# A nanobody against the helical face of a Dabb family protein

The surface this nanobody covers is mostly helical: one stretch near the target's N-terminus and another late in its chain, with a strand and loops at the margins. It mixes hydrophobic side chains with charges of both signs. The target is a Dabb family protein from an uncultured Tateyamaria sp., and the sequence may represent one domain of it.

Target sequence: MDRVFDGLSILEANPHADVISVRKNTHNDALSDEVDVVVYAEFRDTDALEAYKAHPLYQKSIDIVRPLRDLRVAADITF

Starting nanobody (VHH, 118 residues): QVQLQESGGGLVQPGGSLRLSCIASGRTDDIDFMGWFRQVPGKERTFVSGIDLYTGSTYYVNSVKGRFTISRDRAKNTVYLQMNSLKPEDTAVYYCAAIDSINNDFYWGQGTQVTVSS

Here is the predicted structure of the unmutated complex.
Amino acid sequence: MDRVFDGLSILEANPHADVISVRKNTHNDALSDEVDVVVYAEFRDTDALEAYKAHPLYQKSIDIVRPLRDLRVAADITF
Amino acid sequence: QVQLQESGGGLVQPGGSLRLSCIASGRTDDIDFMGWFRQVPGKERTFVSGIDLYTGSTYYVNSVKGRFTISRDRAKNTVYLQMNSLKPEDTAVYYCAAIDSINNDFYWGQGTQVTVSS
Repeated sequence: MDRVFDGLSILEANPHADVISVRKNTHNDALSDEVDVVVYAEFRDTDALEAYKAHPLYQKSIDIVRPLRDLRVAADITF
Repeated sequence: QVQLQESGGGLVQPGGSLRLSCIASGRTDDIDFMGWFRQVPGKERTFVSGIDLYTGSTYYVNSVKGRFTISRDRAKNTVYLQMNSLKPEDTAVYYCAAIDSINNDFYWGQGTQVTVSS
């Protein structure tokens, strides 16, 4: 599991996120106990989100993590 | 496998500089990314800076941009981290990492202590 955390943490150097945080789940809540690592990010607009996903660190992180994970959930919300 | 050996850590005053080195040896052909993570006691190891070994592109977390510079000497299989304008919050054990993204392998050095204090 540390490889998943370490592989995701390189995303924190992606310049297209205004805020980005990679954290381990504390496993305090049984409803989310299947989740080990949370990536939280904020983008100024849809163009920034697209640039984030096109950035080499995004692809490298996915290449490292995809074969190691068995669950991924993503949600995009607006403020 | 791949072995990594760090050097260059130490004790330095705020505003000072250190240069970390990481020599990679062994079966390095599949390594596509090298970089530095750091760890403060009681916290998780976090990414600092990296370099893509095929493109030469360099990456930095915001807290070190403008102060740290990552570079490489391809002939020596060595990556450097030049750390300038050091702050007490840079105090950590710095780990060299080498990544084989295709096989999902991480290789780690033993770590080198950097302490920034008056």

All structures and binding outcomes here come from computation, and none has been measured. Residues are numbered sequentially along each chain, not by an antibody scheme.

At the start, the binder's CDR1 meets the target's L57 and K60, CDR2 meets H55 and L57, and CDR3 reaches from R3 and D6 across to D63, I64, P67 and L68. Framework residues cover the target's F5, D6, S9, I10, E12, A13 and K24. Each mutant carries one replacement and is compared with the running best, initially the starting design.

## CDR3 at position 104

N104G removes a side chain from CDR3, and predicted binding is improved. The asparagine hydrogen-bonds to the backbone of the target's D63 and I64 and lies against P67 and L68. Glycine gives all of that up, keeping only the bond from its own backbone to the target's R3. Elsewhere, the binder's D52 gains a salt bridge with the target's K60. The lost contacts cannot explain an improvement, but asparagine may be an awkward fit, and its removal may let the binder settle differently. N104G becomes the running best.

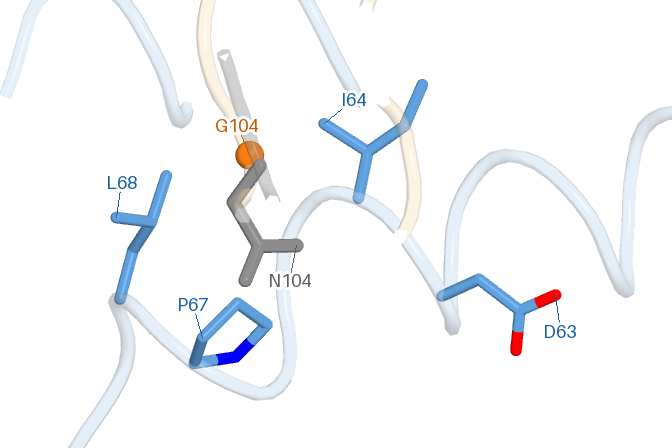
N104G beside the target's D63, I64, P67 and L68, with the old side chain in gray, the new in orange and target residues in blue. Dashes in these pictures mark polar contacts in a single prediction; the description keeps to bonds found in a majority of the models.

G104S changes the same position again, and predicted affinity rises. Serine keeps the backbone bond to the target's R3, hydrogen-bonds to the backbone of I64 and rests against I64 and L68. A short polar side chain seems to recover useful contacts without the bulk of asparagine. This mutant becomes the running best, and S104 is carried forward.

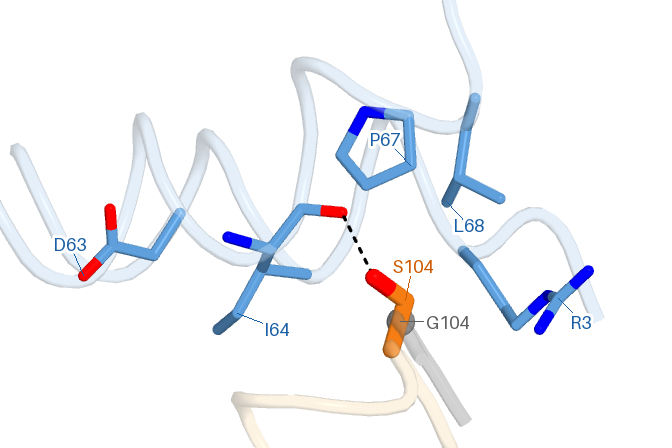
G104S with the target's R3, D63, I64, P67 and L68.

## CDR3 and CDR1 against the helices

F106Y adds a hydroxyl to a CDR3 ring, and predicted affinity falls sharply. The phenylalanine sits against the target's R3, D6 and I64. Tyrosine keeps these contacts and adds hydrogen bonds to the backbone of R3 and G7, while the binder's S101 gains one to the target's K60. The added bonds do not account for the result. Possibly the hydroxyl crowds the site, or costs more to strip of water than its bonds repay.

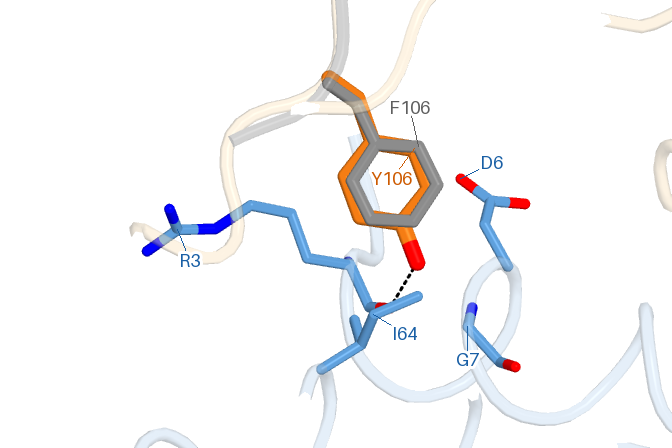
F106Y with the target's R3, D6, G7 and I64.

With D32V in CDR1, the mutant scores far below the running best. The aspartate forms a salt bridge with the target's K60, whereas valine hardly reaches that lysine and cannot pair with its charge. CDR3 contacts shift too: N103 and D105 make new contacts with the target's R3, and S104 trades its bond to I64 and its contact with L68 for a contact with D63. The lost charge pair is the likeliest cause.

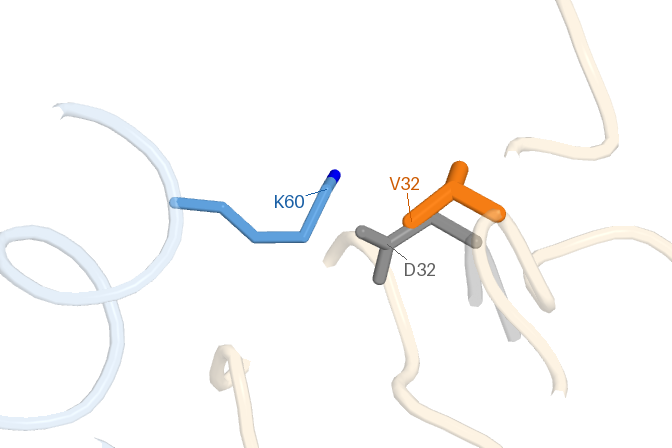
D32V with the target's K60.

F33Y, at the neighbouring CDR1 position, gives a poorer predicted binder. Phenylalanine lies against the target's L57 and K60, but tyrosine keeps only L57. The salt bridge from the binder's D52 to K60 also disappears, and a new hydrogen bond from the binder's S101 to that lysine apparently does not compensate. The hydroxyl may disturb the way the lysine sits among its partners.

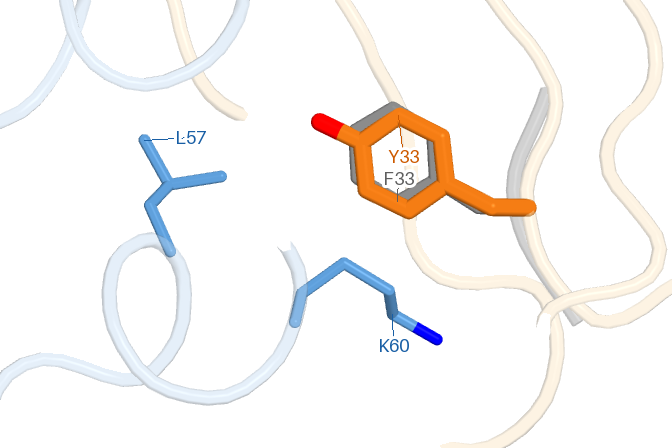
F33Y with the target's L57 and K60.

D32S puts a small polar residue in CDR1, and predicted binding is reduced. A hydrogen bond to the target's K60 takes the place of the salt bridge. The binder's D52 loses its bridge as well, and S104 loses its bond to the target's I64 and its contact with L68, although N103 and F106 gain contacts with the target's R3 and G7, respectively. The drop is smaller than with valine, which suggests that a polar partner for K60 helps and a negative one helps more.

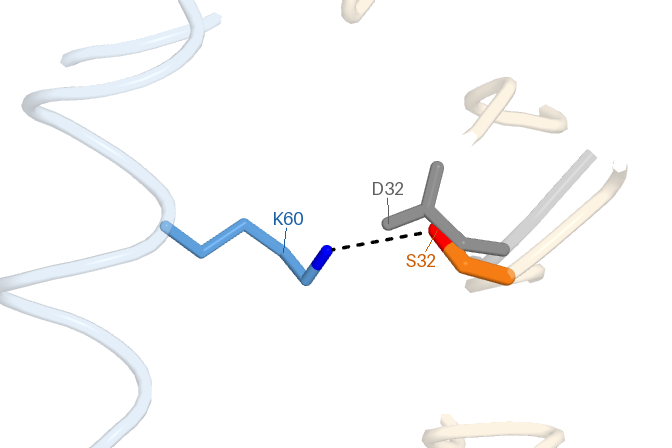
D32S with the target's K60.

## CDR2 and CDR3 across the helical face

For Y59L in CDR2, predicted affinity decreases steeply. Tyrosine spans the target's H55 and L57, while leucine reaches only L57. The binder's F33 also loses its contact with L57. Hydrophobic character alone appears insufficient here, and the length and flat face of the ring probably matter.

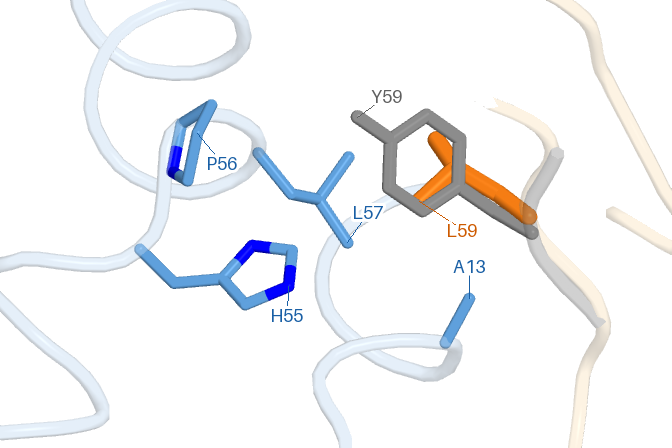
Y59L with the target's A13, H55, P56 and L57.

S101W brings a large ring into CDR3, and the mutant is a much poorer predicted binder. Serine only grazes the target's K60, D63 and I64, whereas tryptophan presses against K60 and I64. More contact does not explain the loss, though a ring this bulky may be hard to accommodate without strain.

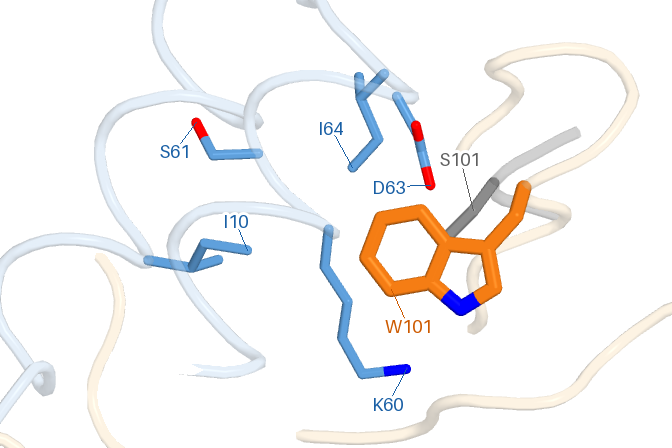
S101W with the target's I10, K60, S61, D63 and I64.

F106S shrinks a CDR3 side chain, and predicted binding is greatly reduced. Where phenylalanine meets the target's R3, D6 and I64, serine just brushes R3. The binder's D52 loses its salt bridge, and S104 gives up its bond to the target's I64 and its contact with L68, touching P67 instead. The ring seems both to fill space between the helices and to steady the contacts around it.

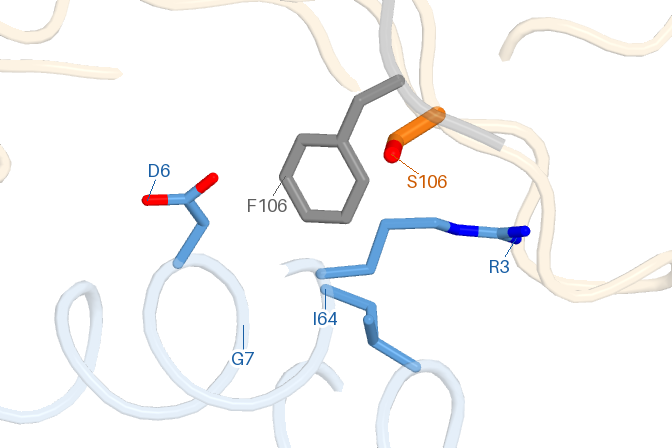
F106S with the target's R3, D6, G7 and I64.

F106G removes that side chain altogether, and predicted affinity falls a long way. The complex cannot be modelled reliably, so there are no new contacts to read. The result is consistent with a need for the ring against the target's R3, D6 and I64.

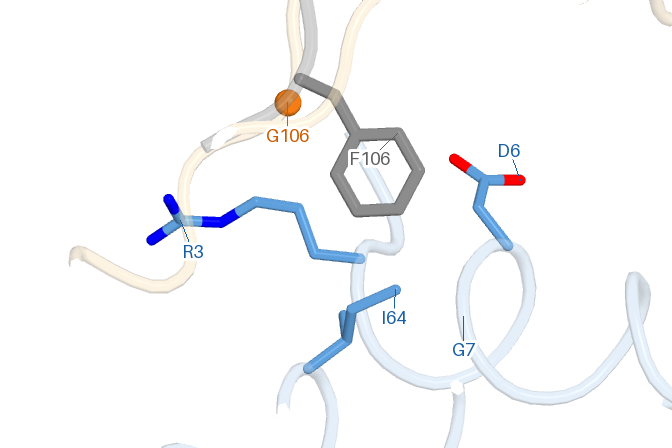
F106G with the target's R3, D6, G7 and I64.

Y59Q in CDR2 scores below the running best. Like leucine, glutamine keeps the contact with the target's L57 and loses H55, pointing again to the reach of the tyrosine ring. The penalty is milder than with leucine, perhaps because this time the binder's F33 stays against L57.

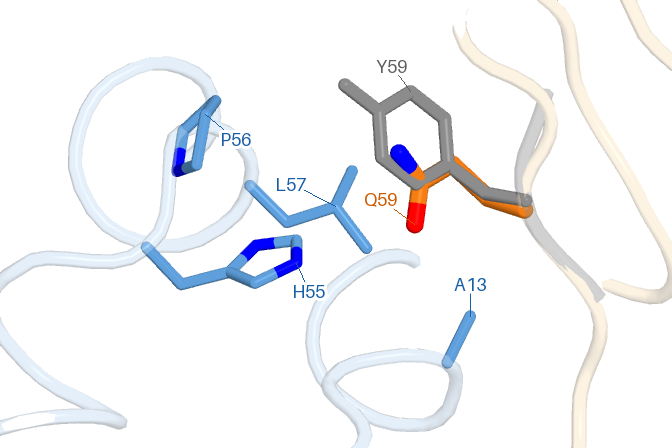
Y59Q with the target's A13, H55, P56 and L57.

With I99N in CDR3, predicted affinity decreases markedly. Both side chains touch the target's I64, but asparagine offers a polar amide to a hydrophobic partner. The binder's S104 also loses its hydrogen bond and its contacts with the target's I64 and L68, meeting P67 instead. Isoleucine probably provides a nonpolar match that also holds the loop in place.

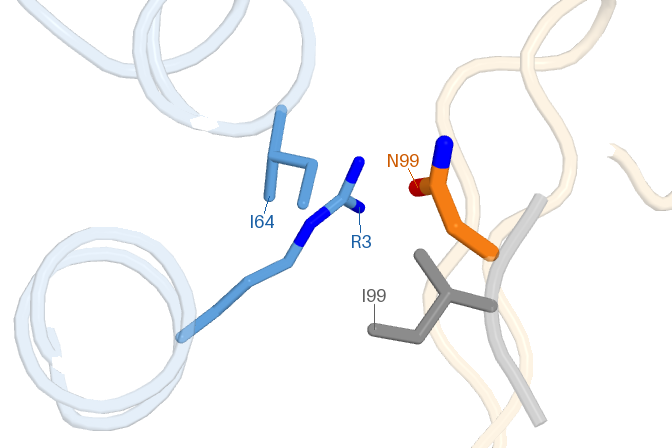
I99N with the target's R3 and I64.

## CDR3 around the target's R3 and I64

F106N puts an amide in place of the ring, and the mutant scores far below the running best. Its position on the target is too uncertain for contacts to be assigned. A small polar group is presumably a poor substitute for the broad nonpolar surface that meets the target's R3, D6 and I64.

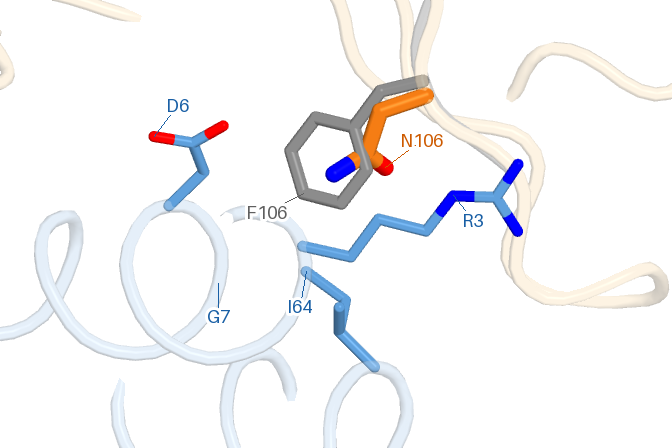
F106N with the target's R3, D6, G7 and I64.

D105N neutralizes a CDR3 charge, and predicted binding is essentially unchanged. In the running best, the aspartate forms a salt bridge with the target's R3, and asparagine makes a hydrogen bond to the same arginine. A neutral polar partner appears to be enough here, unlike the serine tried at binder position 32. The running best keeps D105.

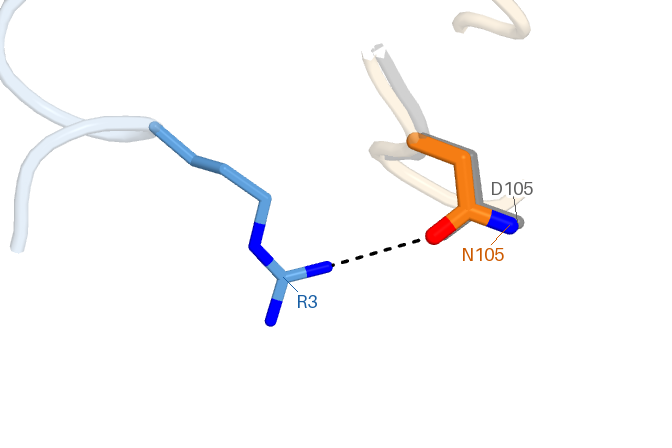
D105N with the target's R3.

I99G strips a side chain from CDR3, and predicted affinity falls heavily. No dependable arrangement of the complex emerges. Glycine has no side chain to set against the target's I64 and may also loosen the loop. Together with the asparagine mutant, this suggests that position 99 needs hydrophobic bulk.

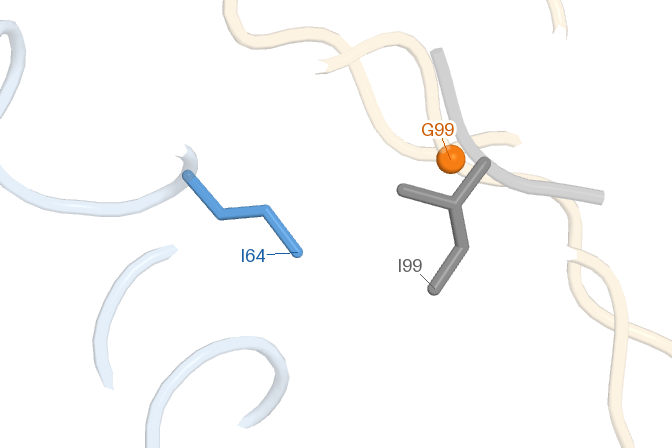
I99G with the target's I64.

With S101I, predicted affinity stays about level. Isoleucine turns serine's glancing approach to the target's K60, D63 and I64 into real contact. The binder's D52 also lies closer against K60, but its D32 loses the salt bridge to that lysine. Gain and loss may cancel, and S101 is retained.

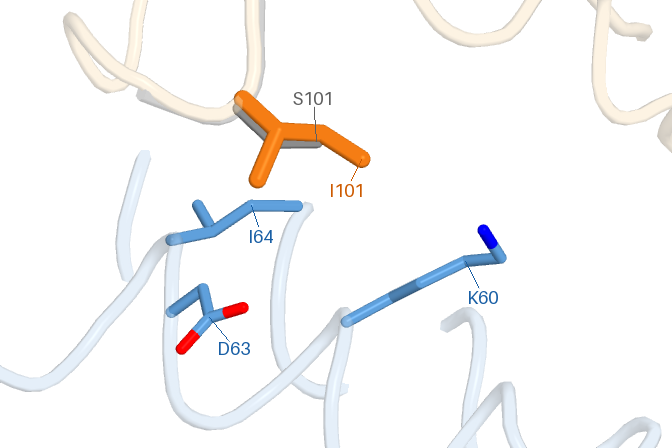
S101I with the target's K60, D63 and I64.

F106L offers an aliphatic side chain, and the result is a far poorer predicted binder. Leucine only skims the target's R3 and D6 and no longer meets I64. The binder's I99 and S101 gain contacts with the target's K60, and S101 with D63. However, the binder loses the F47 contact with the target's S9, the D52 salt bridge and the S104 bond to I64. Since tyrosine also fares badly, the site seems to call for the particular shape and nonpolar edge of phenylalanine.

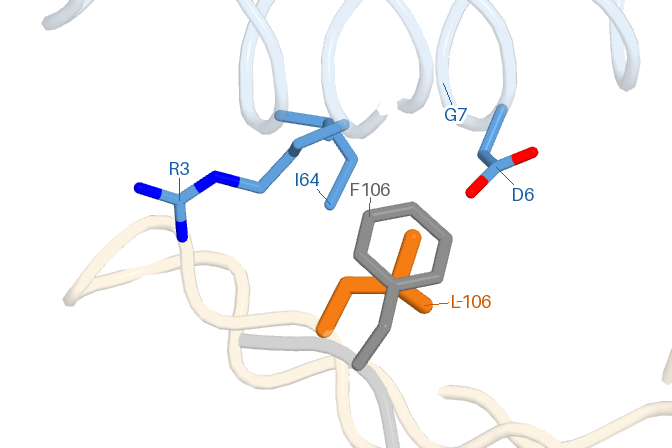
F106L with the target's R3, D6, G7 and I64.

## Binder positions 101 and 59

S101Y places a phenol ring in CDR3, and predicted binding is reduced. Serine's light touch on the target's K60, D63 and I64 gives way to no persistent contact at all. The binder's I99 shifts from the target's I64 to K60, and both the D52 salt bridge and the S104 bond to I64 are lost. In the framework, T46 meets the target's F5, and E44 comes near the like-charged target residue D2. Position 101 seems to tolerate isoleucine but not a large aromatic ring.

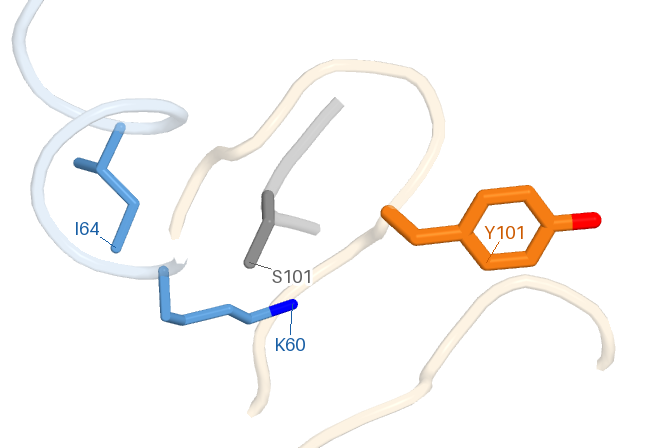
S101Y with the target's K60 and I64.

Y59R introduces a positive charge in CDR2, and predicted affinity decreases greatly. The mutant cannot be placed on the target with confidence, so its contacts offer no explanation. As with leucine and glutamine, the ring that spans the target's H55 and L57 is gone, and a flexible charged chain is probably ill suited to replace it.

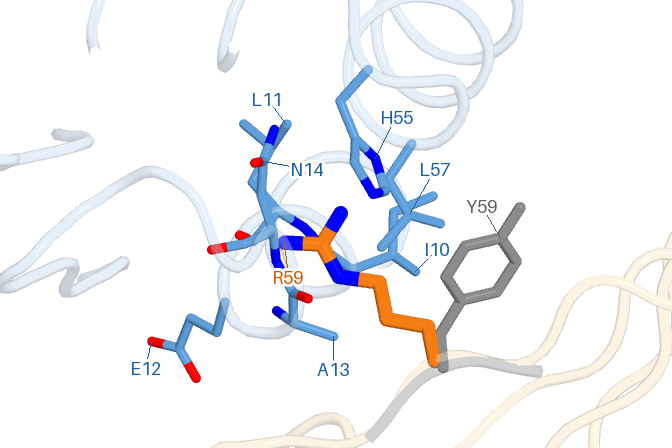
Y59R laid onto the earlier design's pose, with the target's I10, E12, A13, H55 and L57.

## What this target wants from a binder

The best design overall differs from the start only by N104S, reached through glycine. It is a much better predicted binder than the starting nanobody, though its modelled interface is only moderately certain.

Final sequence: QVQLQESGGGLVQPGGSLRLSCIASGRTDDIDFMGWFRQVPGKERTFVSGIDLYTGSTYYVNSVKGRFTISRDRAKNTVYLQMNSLKPEDTAVYYCAAIDSINSDFYWGQGTQVTVSS

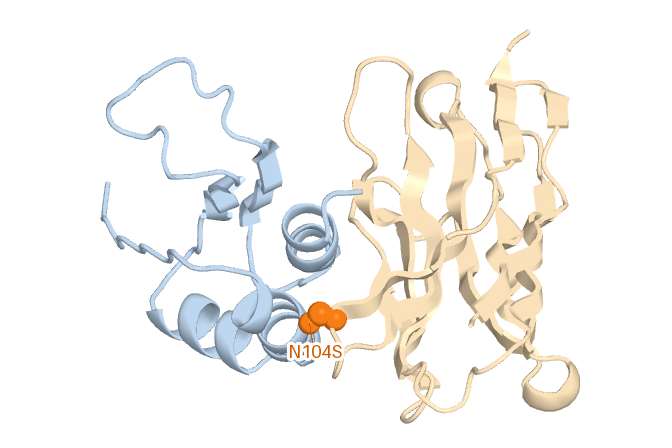
The whole final complex, with the target in pale blue, the binder in pale orange and the side chain that differs from the start as orange spheres.

The predictions favor a nonpolar core in CDR3, with phenylalanine at 106 against the target's R3, D6 and I64, and isoleucine at 99 against I64. Position 104 does best with a small polar residue, serine, which bonds to the backbone of the target's I64. Around the target's H55, L57 and K60, they favor tyrosine at binder position 59, phenylalanine at 33 and a negative charge at 32, with the binder's D52 also pairing with K60.

There is more latitude at 105, where aspartate or asparagine serves the target's R3, and at 101, which accepts serine or isoleucine. The binder's D52 and its framework contacts from F37, E44, F47, V61 and W108 were never varied, so their importance is untested.

The predictions argue against removing the rings at 59 and 106, adding a hydroxyl at 33 or 106, neutralizing position 32, making 99 polar or tiny, and putting a large aromatic at 101. On this surface, extra contacts are no guarantee of better predicted binding, and the fit of each side chain appears to count for more.